The target is a DUF2218 domain-containing protein.

Target sequence: MPRSEARVATDRPHRYAKQLASHLGRRSETSWDEETGEGRLLFQNGTGSLTAVDGALLLSVESEAEHLDLLEDVVGRHLVRFGTKDELVVEWRRDTGEPGTSQRKAEDAE

Starting minibinder sequence: SEEELLAGLTPEEREALREPIEELKRAIRNGELSDEVYDRQLARANDRVDGLPKERAEIVADAGLNVFQMLYREAVEARRRAQ

Predicted complex (target, then binder):
């Protein structure tokens, strides 16, 4: 199964992982384990994982290749919203050899 | 209840969450709740709680998230009953 991964540098990996899991749980089956710092995301088109480690939030998604950019976008687009500008930058690396997508917070547009 | 979820917070800590919670409630009342609105107000709460001591900021951010989750579930349930 094709896979994409990202390492997001942050001083608050547990906060953002929990917020992301909460947000995505409104649309999909999710789990978050505060004791282990690990979460699982079950999407219609694939799966994902969240791992909070010291200094970073580790992300992964797995799907058919045609769905990788969708899952990368869903996970990354929502995550970057929780931080300030440029705080959370997601750059995906795929095991398929193709370039992954990237997400960062857009300019404030109220 | 919101009061129960915020019970361990000081008045200053609750003030950090006040506007984000009020804006979320306003969006719900006006039928304007969306992912973008939810995320914006949660990000706003994060910004405000980061003005607190680091250890308190995480506790307060977690309390705010619990309130957001409660309000979201109540809004979804209310919409289901109105169908």
């Amino acid at each position: 199964m094709p896979r994409s991964e990202a390492r997001v540098a942050t001083d608050r990996p547990h906060r953002y992982a929990k917020q992301l899991a909460s947000h995505l749980g409104r649309r999909s089956e999710t789990s978050w384990d505060e004791e282990t710092g690990e979460g699982r995301l079950l999407f219609q088109n694939g799966t994902g994982s969240l791992t909070a480690v010291d200094g970073a939030l580790l992300l992964s998604v797995e799907s058919e290749a045609e769905h990788l950019d969708l899952l990368e976008d869903v996970v990354g687009r929502h995550l970057v919203r929780f931080g300030t500008k440029d705080e959370l930058v997601v750059e995906w690396r795929r095991d398929t050899g193709e370039p992954g997508t990237s997400q960062r917070k857009a300019e404030d547009a109220e | 209840s919101e009061e129960e979820l915020l019970a361990g917070l000081t008045p200053e800590e609750r003030e950090a969450l006040r506007e984000p919670i009020e804006e979320l409630k306003r969006a719900i009342r006006n039928g304007e709740l969306s992912d973008e609105v939810y995320d914006r107000q949660l990000a706003r709460a994060n910004d405000r709680v980061d003005g607190l001591p680091k250890e308190r900021a995480e506790i307060v951010a977690d309390a705010g998230l619990n309130v957001f989750q409660m309000l979201y579930r109540e809004a979804v349930e209310a919409r289901r009953r109105a169908q």

Every structure and outcome here comes from computation, not from an assay.

## Variant 1: L42F and N46S

The L42F and N46S variant is compared with the starting design, and its predicted binding is far worse. On binder helix 3, L42 rests against target Q19 and F82, while N46 hydrogen bonds to Q19 and the F82 backbone. Phenylalanine loses the F82 contact, and the shorter serine gives up both bonds, meeting target R15 instead. New contacts with target T84 do not compensate, so the starting sequence remains the working design.

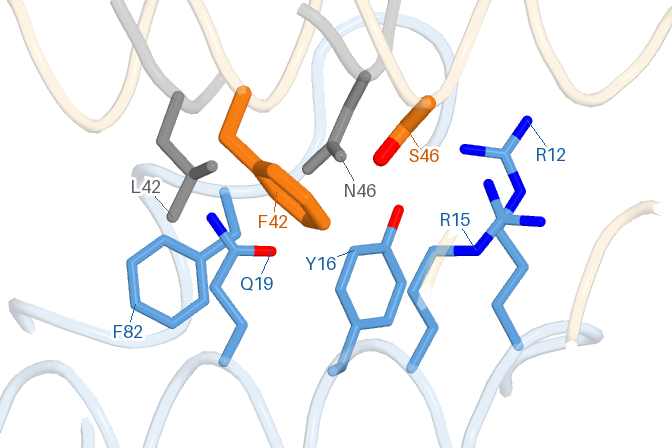
L42F and N46S near target R15, Q19 and F82, with old side chains gray, new ones orange and target residues blue. Each close-up shows one of several predicted models, with close polar atoms joined by dashes; the text counts only contacts that most of the models share.

## Variant 2: A57W and E58D

With A57W and E58D, the modeled association seems to deteriorate. On binder helix 4, E58 lies against target R15 and forms a salt bridge with it. Aspartate has the same charge but is one carbon shorter, and here makes no lasting contact. Tryptophan adds packing against target R12, apparently too little to compensate. Neither swap is kept.

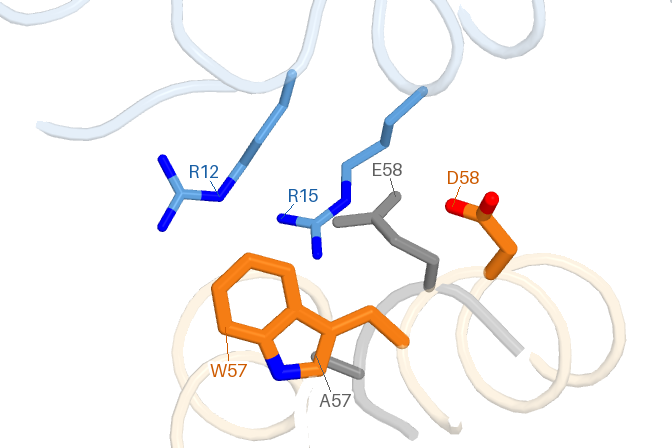
A57W and E58D beside target R12 and R15.

## Variant 3: D50A and Q69R

The prediction for D50A and Q69R reads as a probable large loss in affinity. Alanine removes the salt bridges from binder D50, on helix 3, to target R12 and R15. On helix 4, arginine still touches target S22 but lacks the glutamine's hydrogen bond, and it brings positive charge toward an already basic surface. Either swap could be responsible, and both are dropped.

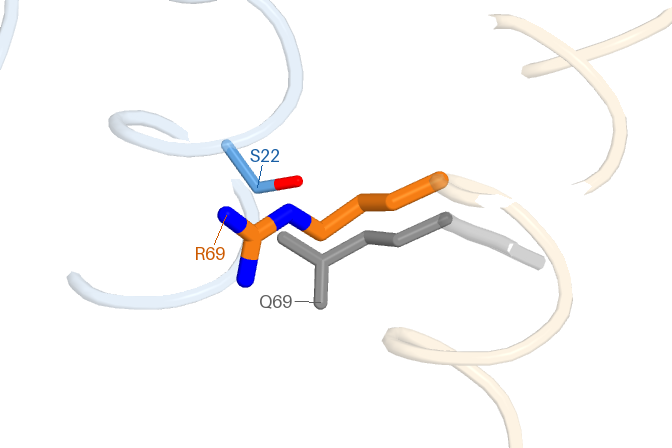
Q69R next to target S22.

## Variant 4: D35Q and L42V

Modeled next are D35Q and L42V, which appear to impair binding. Binder D35, on helix 3, pairs with target R26 and R27; neutral glutamine trades those salt bridges for a hydrogen bond to target H23. The smaller valine reaches target F82 but no longer Q19, and the binder shifts position. The working design stays unchanged.

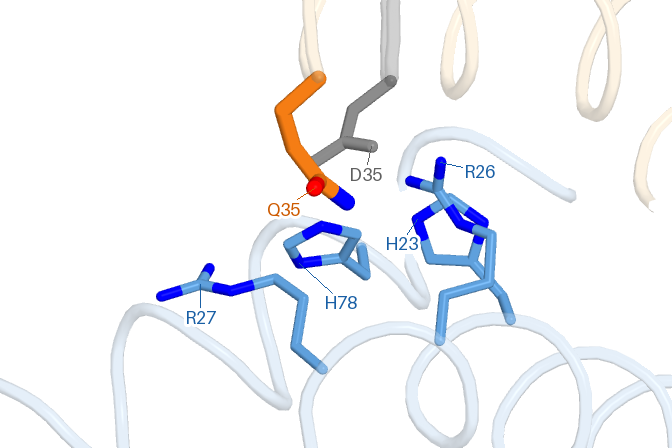
D35Q among target H23, R26, R27 and H78.

## Variant 5: E58V

The E58V variant is weighed against the working design, and its computed binding is far worse. Valine cannot replace the glutamate's salt bridge to target R15, and the binder can no longer be placed reliably, so its new contacts are unknown. Because this swap comes alone, it shows that position 58 matters, probably through that charge pair. Glutamate stays.

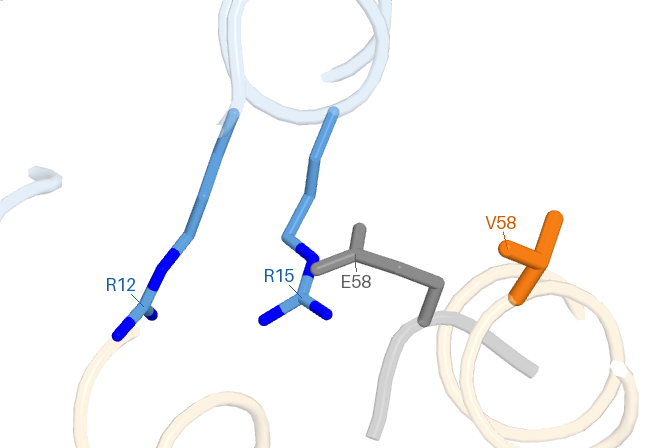
E58V with target R12 and R15.

## Variant 6: L24Y

With L24Y, the predicted association seems to improve. Position 24 lies on binder helix 2, where neither leucine nor tyrosine makes a persistent contact with the target. Binder D35 gains packing against target H78, which may reflect an indirect effect, but the contacts do not really explain the gain. L24Y enters the working design.

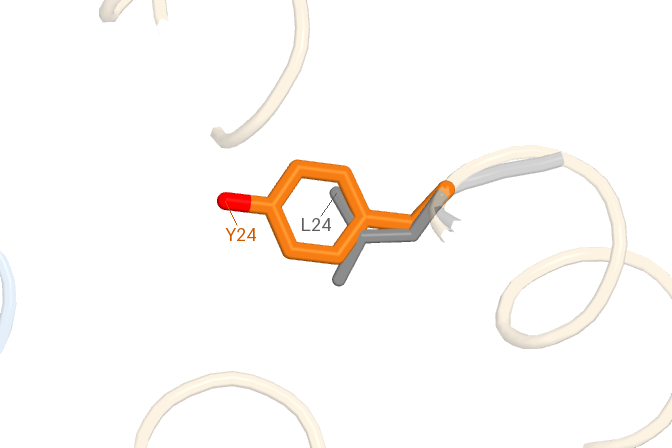
L24Y, with no target residue near enough to draw.

## Variant 7: D35L and N46E

For D35L and N46E, the computed reading is probably a steep fall in affinity. Leucine cannot form the aspartate's salt bridges to target R26 and R27. Glutamate lacks the amide with which asparagine can donate a hydrogen bond to the backbone of target F82. No dependable binding arrangement emerges, so these explanations rest on the old contacts. Both swaps are discarded.

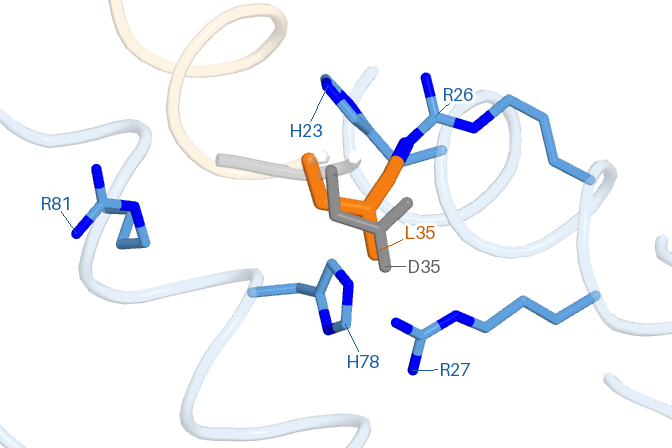
D35L near target H23, R26, R27, H78 and R81.

## Variant 8: D39L and L65F

Modeled here are D39L and L65F, and they appear to enhance binding. On binder helix 3, leucine gives up the aspartate's hydrogen bond to target H23 and salt bridge to R81, but nestles against H23, R81 and F82. On helix 4, phenylalanine meets the same target K18, Q19 and S22 with a larger side chain. Binder D47 also gains hydrogen bonds to target T84 and the K85 backbone.

Added packing may outweigh the lost polar contacts, though neither swap can be credited alone. Both join L24Y in the working design.

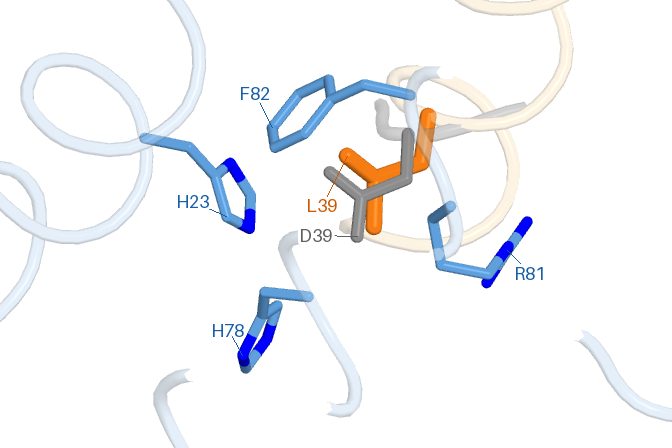
D39L among target H23, H78, R81 and F82.

## Variant 9: E58M and Y72F

Set against the working design, the E58M and Y72F variant is predicted to bind far worse. Methionine is long but uncharged, and loses the glutamate's hold on target R15. Farther along binder helix 4, phenylalanine leans on target R26 as tyrosine does. The contacts therefore point toward position 58, without clearing Y72F. Neither swap is kept.

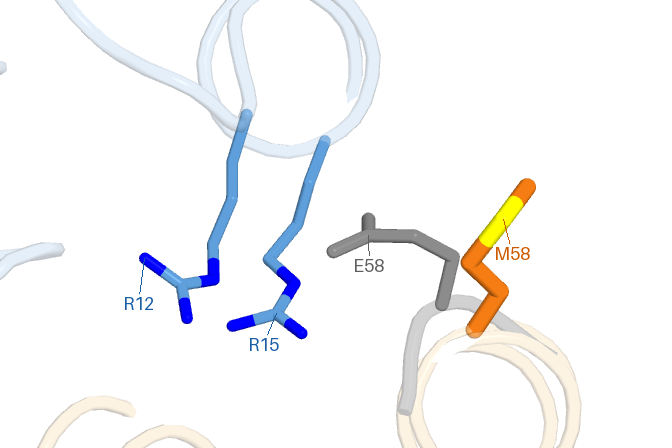
E58M beside target R12 and R15.

## Variant 10: E58D and F65W

With E58D and F65W, the computed association seems to deteriorate sharply. This time aspartate keeps the salt bridge to target R15, but not the packing. Tryptophan retains the phenylalanine's partners and adds a hydrogen bond to target S22, while binder D47 loses its bonds to target T84 and K85. The shorter acid, the bulkier ring or both may disturb the fit, and the pair is set aside.

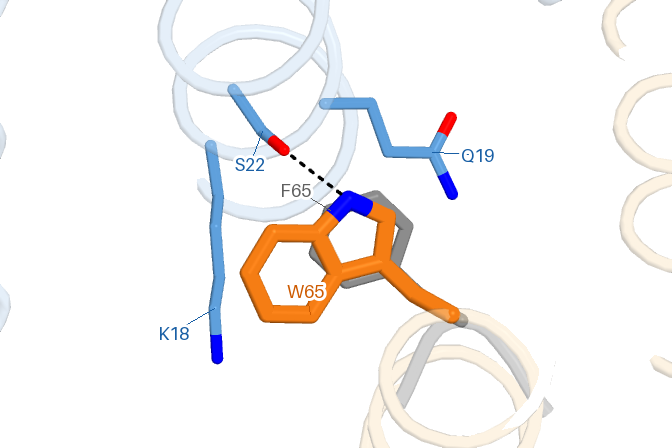
F65W with target K18, Q19 and S22.

## Variant 11: Y72M

The prediction for Y72M suggests a probable loss in affinity. Methionine still touches target R26, but binder Y38 no longer does, and binder D47 loses its hydrogen bond to target T84. A flat ring may support the arginine better than a flexible chain can. Tyrosine stays.

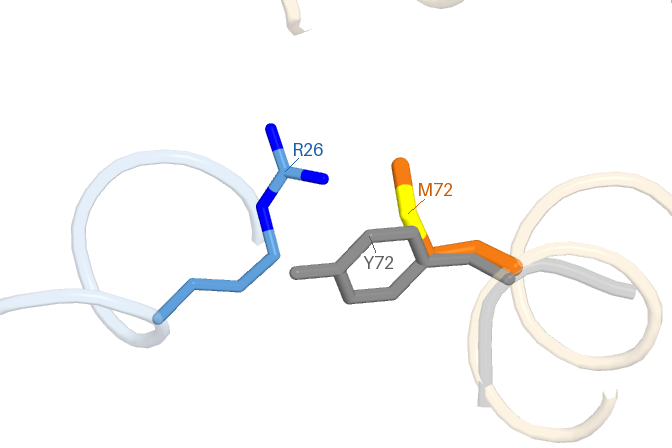
Y72M next to target R26.

## Variant 12: D35N and E58S

When modeled, D35N and E58S appear to impair binding severely. Asparagine resembles aspartate in shape and stays against target H23, yet the salt bridges to R26 and R27 disappear. Serine loses hold of target R15. Removing negative charge from both arginine patches is the likely cause, and the working design keeps both acids.

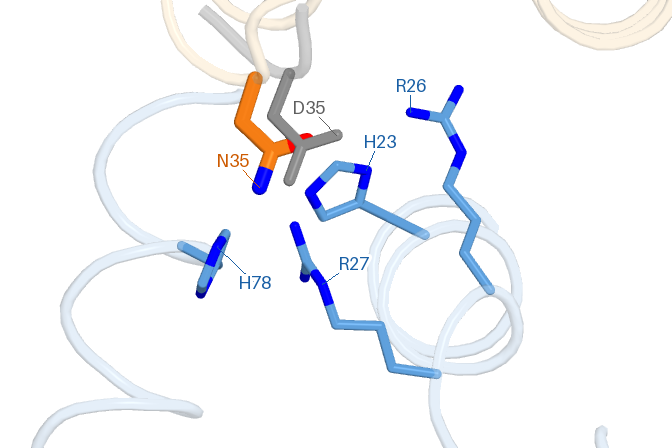
D35N near target H23, R26, R27 and H78.

## Variant 13: D35A and E58K

The D35A and E58K variant is judged against the working design, and its predicted binding is far worse. Alanine removes the acid that pairs with target R26 and R27, while lysine puts a like charge where glutamate meets target R15. Lost attraction and added repulsion are plausible, but the binder's placement is too uncertain to show new contacts. Both swaps are dropped.

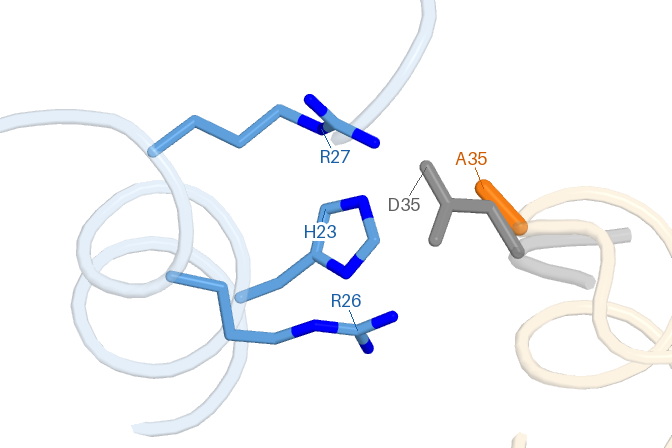
D35A with target H23, R26 and R27.

## Variant 14: Y38W and D50Y

With Y38W and D50Y, the modeled association seems to weaken greatly. On binder helix 3, tryptophan keeps the contact of Y38 with target R26 and adds H23. Tyrosine at position 50 abandons the salt bridges to target R12 and R15 and lies against K85 instead. As in variant 3, the lost acid is a likely culprit but is not tested alone. Neither swap is kept.

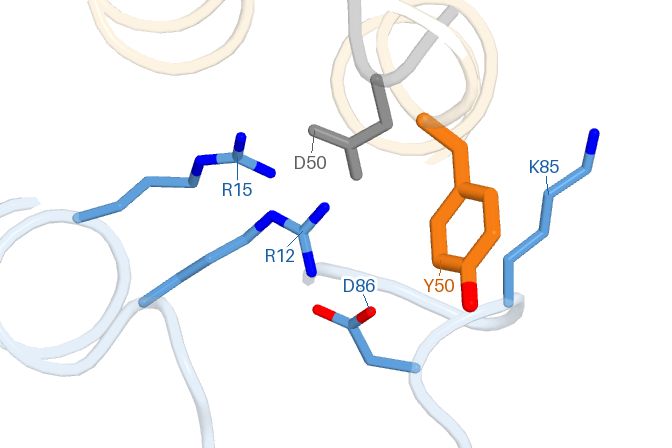
D50Y among target R12, R15, K85 and D86.

## Variant 15: D35F and R40K

The computed verdict on D35F and R40K is probably a large loss in affinity. Phenylalanine sits against target H23 and H78 but cannot form salt bridges with R26 and R27. Binder Y38 also loses target R26, and binder L39 loses target H23. Binder R40, on helix 3, only grazes target R81, and lysine makes no stable contact, so position 35 is the likelier cause. Both swaps are discarded.

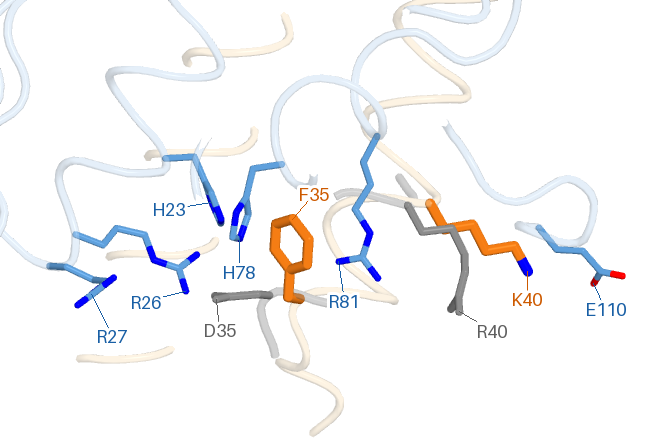
D35F and R40K near target H23, R26, R27, H78 and R81.

## Variant 16: Y38F and L39E

Modeled in this case are Y38F and L39E, which appear to enhance binding. Phenylalanine keeps the tyrosine's contact with target R26 and adds H23. Glutamate preserves the leucine's packing against target H23, R81 and F82, while adding hydrogen bonds to H23 and H78 and a salt bridge to R81. Binder D35 also regains contact with target H78.

Glutamate may combine the charge of the original aspartate with enough length to pack well, although the gain belongs to the two swaps together. Both are carried forward.

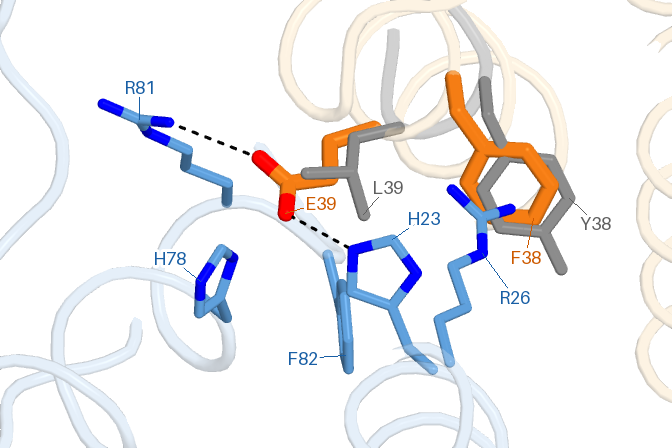
Y38F and L39E with target H23, R26, H78, R81 and F82.

## The resulting design

Variant 16 is the best design overall. It differs from the start by L24Y, Y38F, D39E and L65F, and is predicted to bind far better, with a confidently modeled interface.

Final sequence: SEEELLAGLTPEEREALREPIEEYKRAIRNGELSDEVFERQLARANDRVDGLPKERAEIVADAGFNVFQMLYREAVEARRRAQ

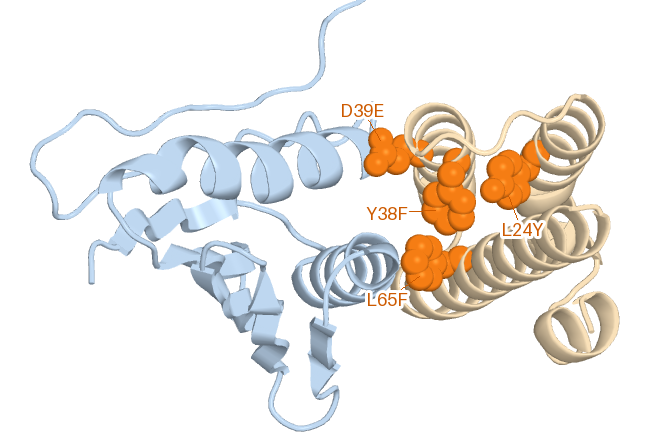
The whole final complex, with the target pale blue, the binder pale orange and side chains that differ from the start as orange spheres.

The predictions favor a binder whose helices 3 and 4 meet this target's arginines with acids. Binder D35 pairs with target R26 and R27, binder E39 with R81, binder D50 with R12 and R15, and binder E58 with R15. The evidence is most direct at position 58, where every variant lacking glutamate fares worse, even those with aspartate. Position 39 is more tolerant, since leucine there also appears in an improved variant.

Around these charges, the favored binder has aromatic rings at 38 and 72 against target R26, phenylalanine at 65 against target Q19 and S22, and L42 and N46 engaging target Q19 and F82. Tyrosine at binder position 24 helps without a steady target contact of its own. Above all, the predictions argue against removing the acids at 35, 50 and 58: none of these variants makes up for that loss with extra packing.